Researcher: This site on a putative 3-methyladenine DNA glycosylase is mostly loops, where prolines and other nonpolar side chains lie among charged ones. A binder has to cover the greasy parts without stranding the charges away from water.

The target sequence: MLPKKFYNRDPAIVAEELLGKIIVKRDNGILKGRIVETEAYYGLSDPASRAKKGAKIMWGGAGVAFIYMVHGNWLFNIITMPKGEPSGVLIRAVEPLKGIKIMKANRGIEDIKNLTSGPGKFTQAFGIDKRYNGIKVYDRTSPIIIKNGEFNGEIVRSHRIGVKHDLPIPLRFYIKDNKFVSRK

The starting minibinder, 67 residues long: MKRKVSKKELEIFLKFLKYRAKIIAKNYKGFGYITLKYVDFFLQFAKEYGAKEAVEKLEKVKKKLEQ

Predicted starting complex, target first:
Amino acid sequence: MLPKKFYNRDPAIVAEELLGKIIVKRDNGILKGRIVETEAYYGLSDPASRAKKGAKIMWGGAGVAFIYMVHGNWLFNIITMPKGEPSGVLIRAVEPLKGIKIMKANRGIEDIKNLTSGPGKFTQAFGIDKRYNGIKVYDRTSPIIIKNGEFNGEIVRSHRIGVKHDLPIPLRFYIKDNKFVSRK
Amino acid sequence: MKRKVSKKELEIFLKFLKYRAKIIAKNYKGFGYITLKYVDFFLQFAKEYGAKEAVEKLEKVKKKLEQ
């Protein structure tokens, strides 16, 4: 299980290093996925960030899930950096590893390739919604944790997807040629 | 993924780099999360885009982290 100090770092570093790690949800059966696509968001200075004054979770320190809905899709973010510096990492896609029957039921589809290959697909497949907002992914009693894992291949860095106003640096990270990445 | 940066985008990015350099300079002693890799990542962009104040701050931190 990844400790709090893993998340208490720069969001771009955390986003890249989360690639290959295993997200585990364990409160209604066991679901596992390998993280294959992430995006980094810097707080108040990032035009694409949803860092709003009054969003206490974003300001409360690293390793906390920040979950909100966009166009009917729940987005799963993990807060990074120390208390008072709002930043985070969006998990955009995972490779499904365990609990595929449950994921198919949650998604209403049979195609494994489309179960978890997007930020809304991933959360729907895992049954992640606002109930998990504010959980600590480094807590041994948490229904959602992240474990060490590995992968073969190269990391690709690109611009973030679906942002209206972006920074001119690559803040999206994904495993090259992985079939579960949402956009190549 | 190189693209041309508009004048407005450059202005926003220079403000972003200035803010990042300020946070790094303020916090590198008190928190172990600011590493040479982290500083170098922003230093390259600060130099590339001519953010002189950010370069100055980041280079001071880099020297301190290198011993």

Modeller: All structures and binding outcomes here are computed, not measured. The binder meets the site with two helices and nearby loops. Each candidate carries substitutions in the binder and is compared with the incumbent, the best design so far.

Researcher: Is the candidate with F to Y at position 13 and I to P at position 23 tighter or looser?

Modeller: Looser, as predicted, with no reliable pose. In helix 1, F13 originally rests on target P168 and I169, while I23 grazes target E85. Proline may disrupt the helix, but neither substitution is isolated.

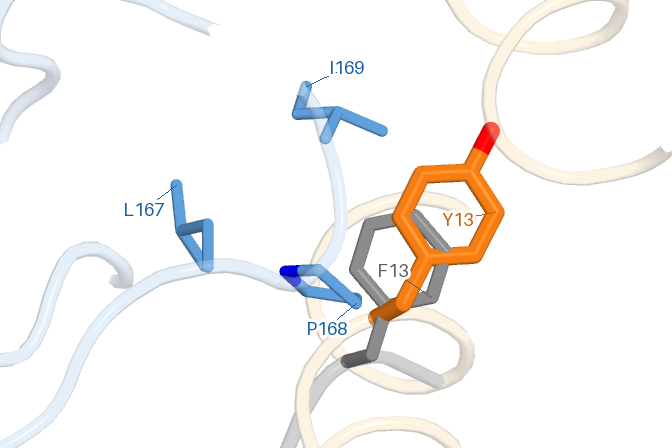
F to Y at position 13 near target L167, P168 and I169, with the old side chain gray, the new one orange and target residues blue. In every panel, a dashed line is a polar contact in that particular model; a bond that most other predictions lack is treated as absent in the text.

Researcher: Do F to S at position 16 and Y to Q at position 19 gain binding?

Modeller: No, they lose predicted binding. On helix 1, F16 covers target Y42, S45, L167 and I169, and Y19 meets target S45. The candidate cannot be placed confidently, perhaps because removing both rings sacrifices too much nonpolar surface.

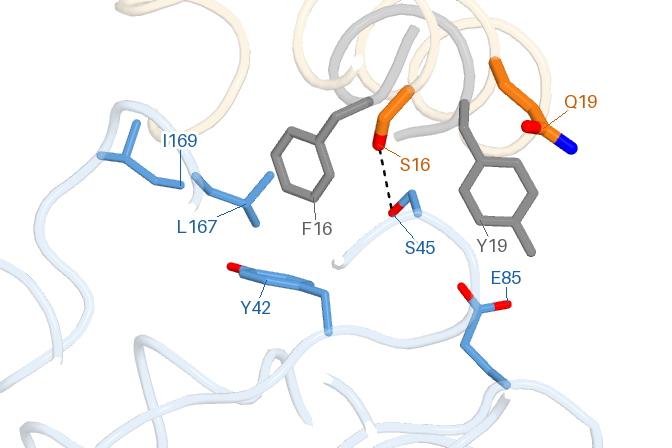
F to S at position 16 and Y to Q at position 19, near target Y42, S45, E85, L167 and I169.

Researcher: What does F to W at position 13 do to affinity?

Modeller: It leaves predicted affinity about the same, so the incumbent stays. Tryptophan keeps target P168, trades I169 for L167 and hydrogen-bonds to the target's D166 backbone. A larger ring seems to fit without net benefit.

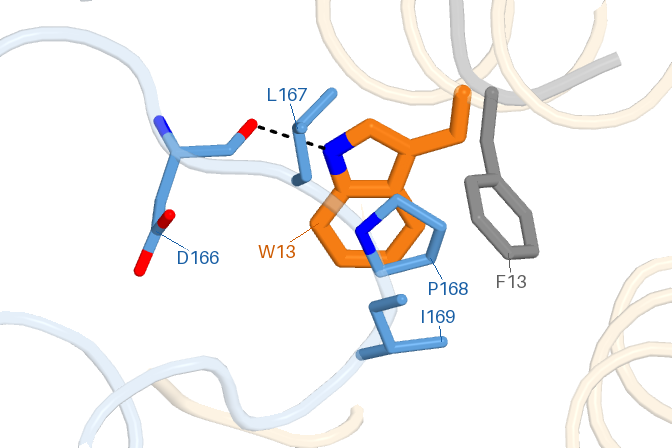
F to W at position 13, near target D166, L167, P168 and I169.

Researcher: Tighter or looser with R to Y at position 20 and A to Y at position 25?

Modeller: Neither; computed affinity roughly matches the incumbent's, and neither is kept. In helix 1, Y20 retains target Y42 and adds a hydrogen bond to target D10, while position 25 still makes no lasting contact. The pose shifts, and gains and losses elsewhere may cancel.

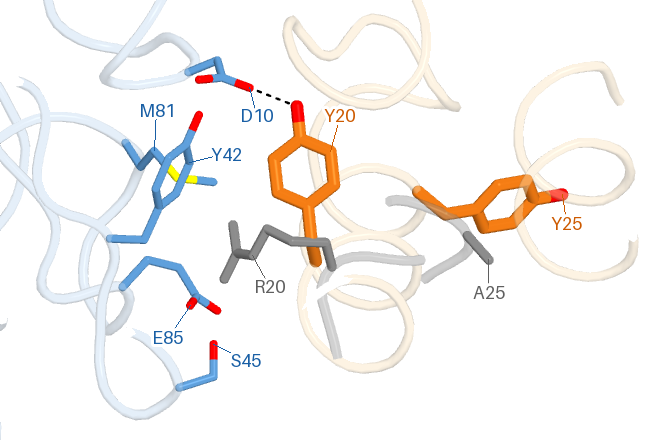
R to Y at position 20 and A to Y at position 25, with target D10, Y42, S45, M81 and E85.

Researcher: Do I to L at position 12 and I to F at position 23 count as a gain?

Modeller: Yes, a large predicted gain, making this the incumbent. Both sit in helix 1. L12 keeps the contact with target P47, and F23 lies against target M81 and E85, where isoleucine only grazed E85. Binder E9 also gains a hydrogen bond to the target's D166 backbone, and binder Y49 reaches target P168. Aromatic rings pair well with methionine, though either substitution could contribute.

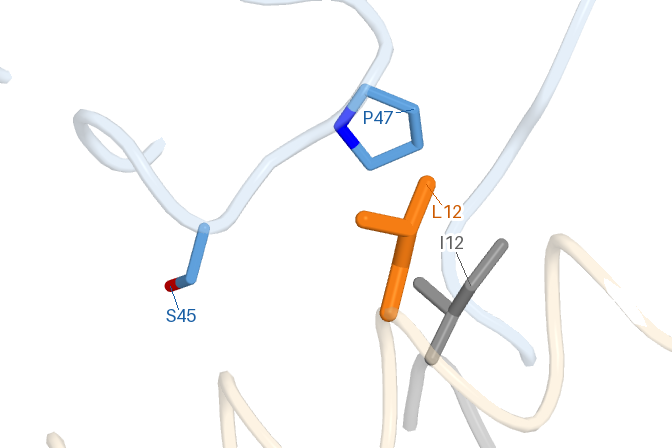
I to L at position 12, near target S45 and P47.

Researcher: How do F to V at position 13 and Y to L at position 49 affect affinity?

Modeller: They reduce it sharply in the model. V13 touches target L167, P168 and I169 as phenylalanine did, but L49 in helix 2 scarcely reaches P168, and binder E9 loses its backbone bond. The smaller side chains probably cover this loop less fully.

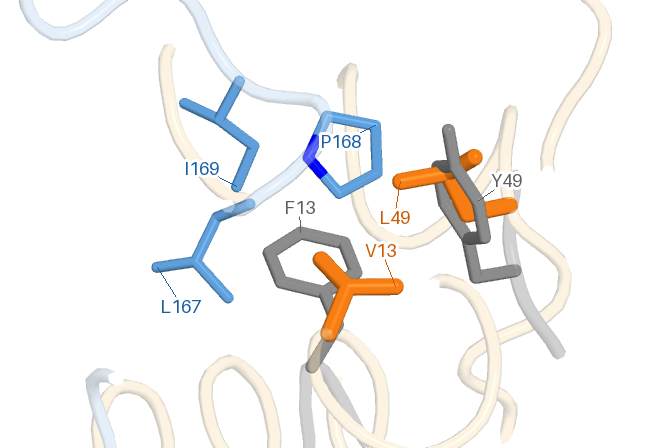
F to V at position 13 and Y to L at position 49, near target L167, P168 and I169.

Researcher: Is binding tighter or looser with E to K at position 11 and Y to Q at position 38?

Modeller: Much looser, by prediction. Position 11 in helix 1 has no stable contact either way. In helix 2, Q38 preserves tyrosine's hydrogen bond to target D10 but loses target I13. The ring's packing may matter, although the charge reversal could also hurt.

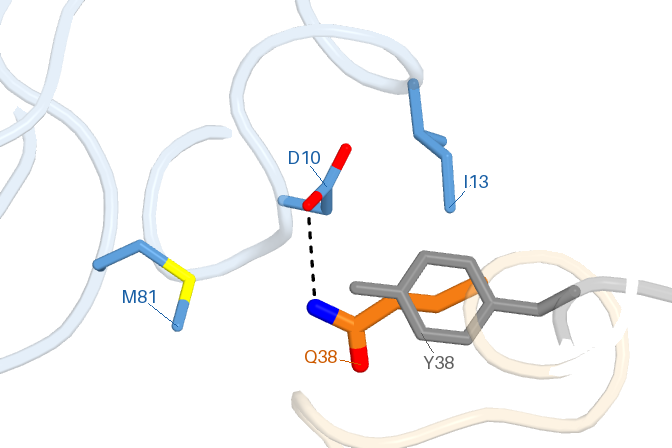
Y to Q at position 38, near target D10, I13 and M81.

Researcher: Is F to L at position 16 a gain-of-binding substitution?

Modeller: No, it loses modelled binding. Leucine holds target Y42 and S45 but gives up L167 and I169. It appears too small to bridge both patches.

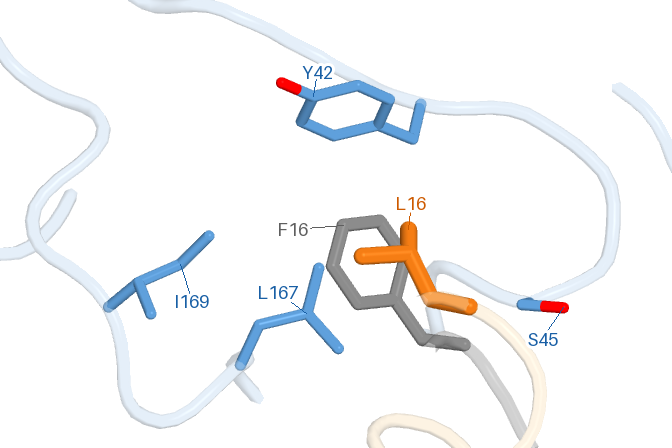
F to L at position 16, near target Y42, S45, L167 and I169.

Researcher: What happens to affinity with E to L at position 9 and F to S at position 16?

Modeller: Predicted affinity falls steeply, and no dependable pose emerges. E9 in helix 1 touches target H165 and bonds to the D166 backbone. Leucine's side chain cannot make that bond, and serine lacks F16's reach, so both are plausible causes.

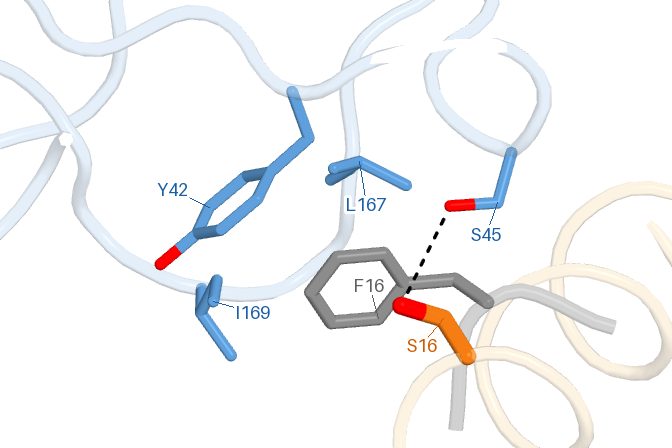
F to S at position 16, near target Y42, S45, L167 and I169.

Researcher: Does F to K at position 23 tighten or loosen binding?

Modeller: It loosens predicted binding greatly. Lysine forms a salt bridge with target E85 but leaves target M81, and binder Y19 loses its hydrogen bond to E85. Pairing charges apparently cannot replace what the ring provides.

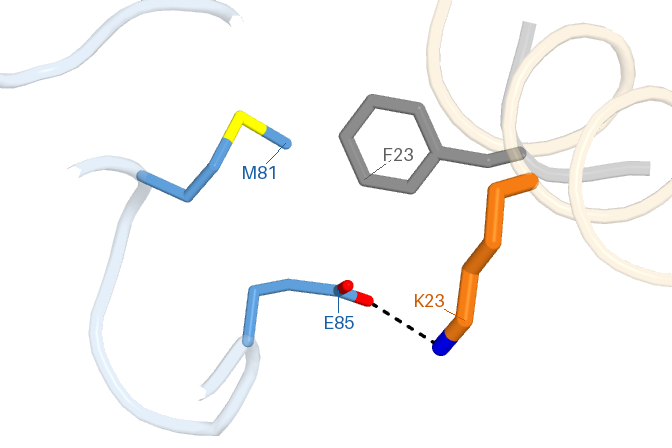
F to K at position 23, near target M81 and E85.

Researcher: Does R to Q at position 20 gain binding?

Modeller: Yes, it gains predicted binding and becomes the incumbent. Both side chains lean on target Y42, so the contacts don't explain the improvement.

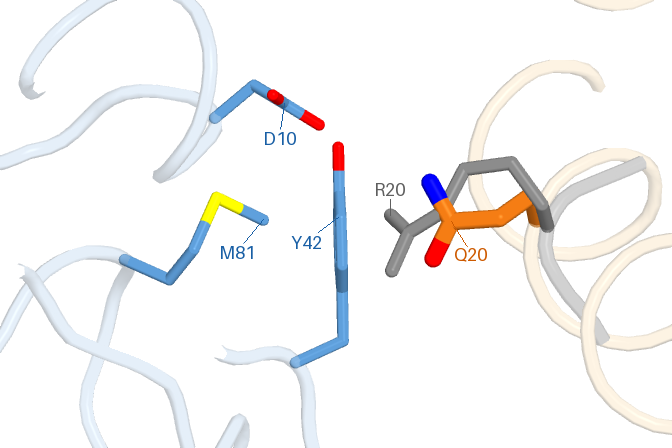
R to Q at position 20, near target D10, Y42 and M81.

Researcher: What do M to L at position 1 and F to N at position 31 do to affinity?

Modeller: They lower computed affinity greatly. Both are loop positions, and the first has no persistent contact before or after. N31 loses phenylalanine's contact with target P82, and the pose shifts. Lost packing between ring and proline is the likelier cause, though it isn't isolated.

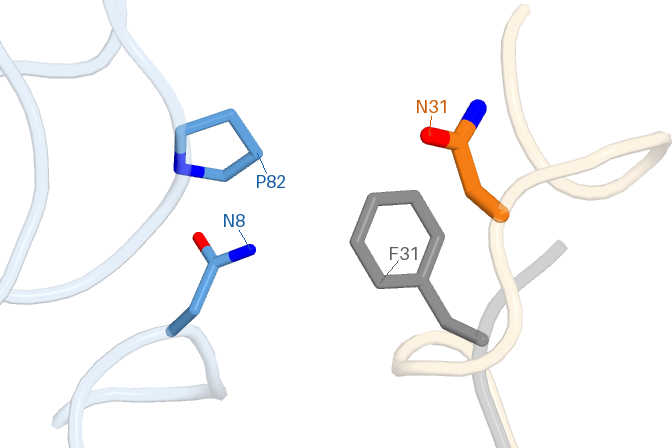
F to N at position 31, near target N8 and P82.

Researcher: Is the candidate with Y to F at position 19 tighter or looser?

Modeller: Looser, in the prediction. Without its hydroxyl, the ring cannot hydrogen-bond to target E85 and settles against target S45 instead. That suggests the bond is worth keeping.

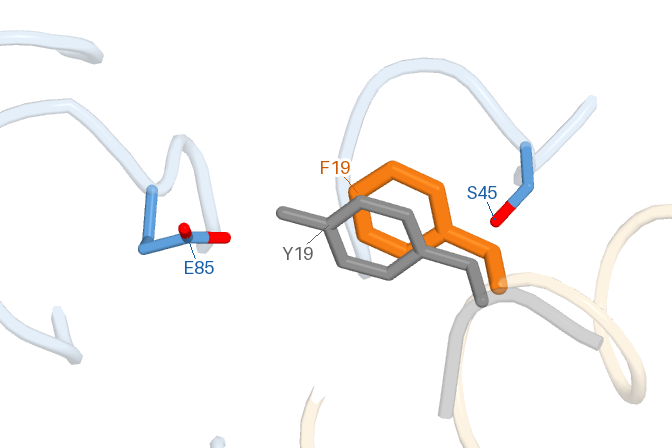
Y to F at position 19, near target S45 and E85.

Researcher: Is there a gain from L to P at position 12 with F to L at position 42?

Modeller: No, a large predicted loss, with no trustworthy pose. In the incumbent, L12 sits on target P47, and F42 in helix 2 brushes target D10 and Y42. Proline may break helix 1, but the two effects can't be separated.

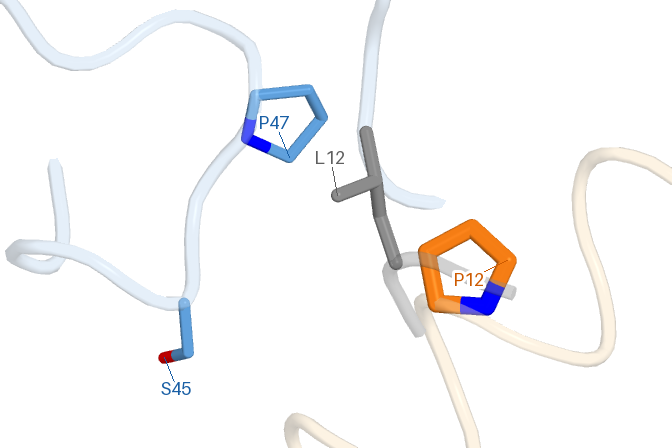
L to P at position 12, near target S45 and P47.

Researcher: How does Y to S at position 49 change affinity?

Modeller: It cuts predicted affinity sharply. Y49 only skims target P168 in this incumbent, and serine makes no lasting contact. So small a contact change doesn't explain so large a loss.

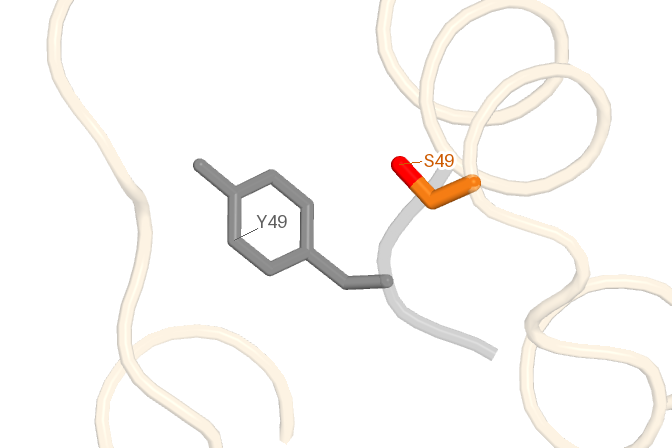
Y to S at position 49, with the old binder overlaid on the new pose and no target residue near enough to draw.

Researcher: Tighter or looser with F to M at position 13?

Modeller: Far looser, as modelled. Methionine touches the same target residues, P168 and I169, so contacts alone give no reason. Since tryptophan is tolerated, a flat, rigid ring may be what matters.

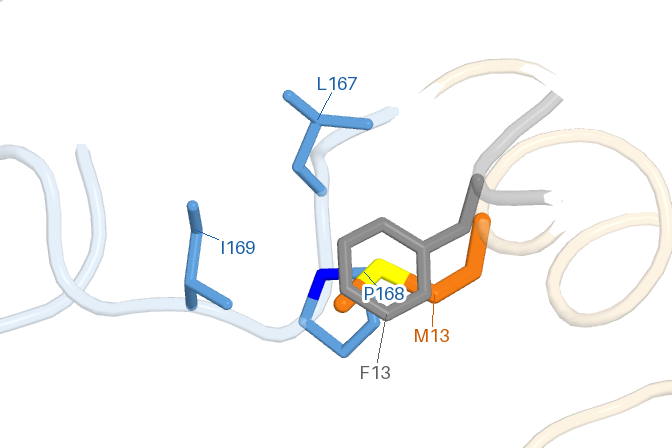
F to M at position 13, near target L167, P168 and I169.

Researcher: Should G to E at position 30 with F to T at position 45 count as a gain?

Modeller: Yes, predicted binding improves, and this becomes the incumbent. Position 30, at the end of helix 1, has no stable target contact either way. In helix 2, T45 only grazes target I169, which phenylalanine packed against. The contacts don't account for the gain, and neither substitution can take sole credit.

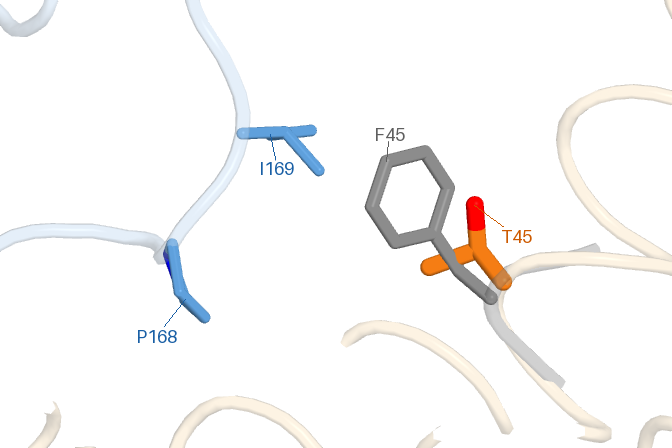
F to T at position 45, near target P168 and I169.

Researcher: What does Y to R at position 33 do to affinity?

Modeller: It reduces expected affinity greatly and leaves the pose uncertain. The binder's loop residue Y33 lies across target R9, D10 and I13. Arginine removes that ring and may be repelled by R9.

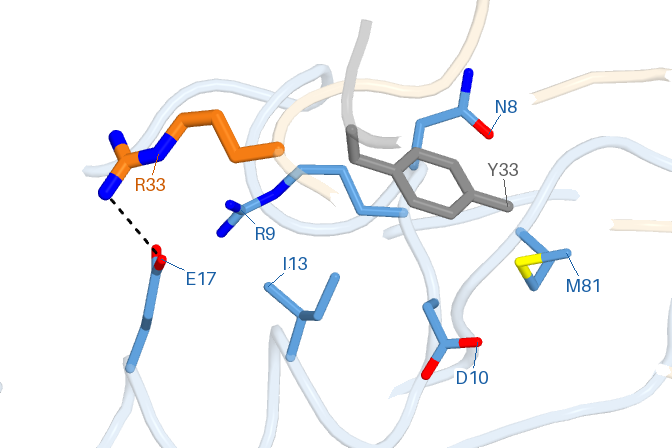
Y to R at position 33, near target residues including R9, D10 and I13.

Researcher: Which design comes out best overall?

Modeller: The one carrying I to L at position 12, R to Q at position 20, I to F at position 23, G to E at position 30 and F to T at position 45. It is predicted to bind far better than the start, with a confidently modelled interface.

Its sequence: MKRKVSKKELELFLKFLKYQAKFIAKNYKEFGYITLKYVDFFLQTAKEYGAKEAVEKLEKVKKKLEQ

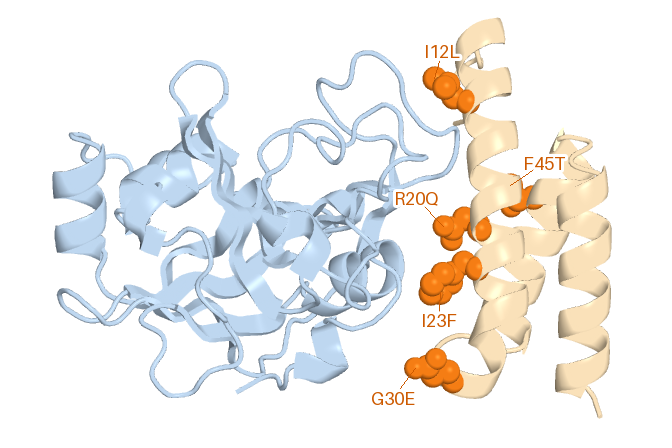
The final complex, with the target pale blue, the binder pale orange and side chains that differ from the start as orange spheres.

Researcher: So what does this target want from a binder?

Modeller: The predictions favor aromatic rings over its nonpolar patches. Binder position 13 suits phenylalanine or tryptophan against the target loop around P168, while F16 bridges that loop to target Y42 and S45. Binder F23 covers target M81 and E85, and Y33 lies on target R9, D10 and I13. Binder Y49 is favored despite its modest contact. Paired substitutions also point, less firmly, to binder F31 on target P82 and binder Y38 on target D10 and I13.

Among polar groups, the predictions favor binder Y19's hydroxyl toward target E85, and glutamine over arginine at position 20. The best design also has binder E9 bonded to the target's D166 backbone and L12 on target P47.

They disfavor replacing the key rings with smaller, flexible or charged side chains, even for a salt bridge, and probably proline within helix 1. Not every ring is needed, though: the best design does without binder F45.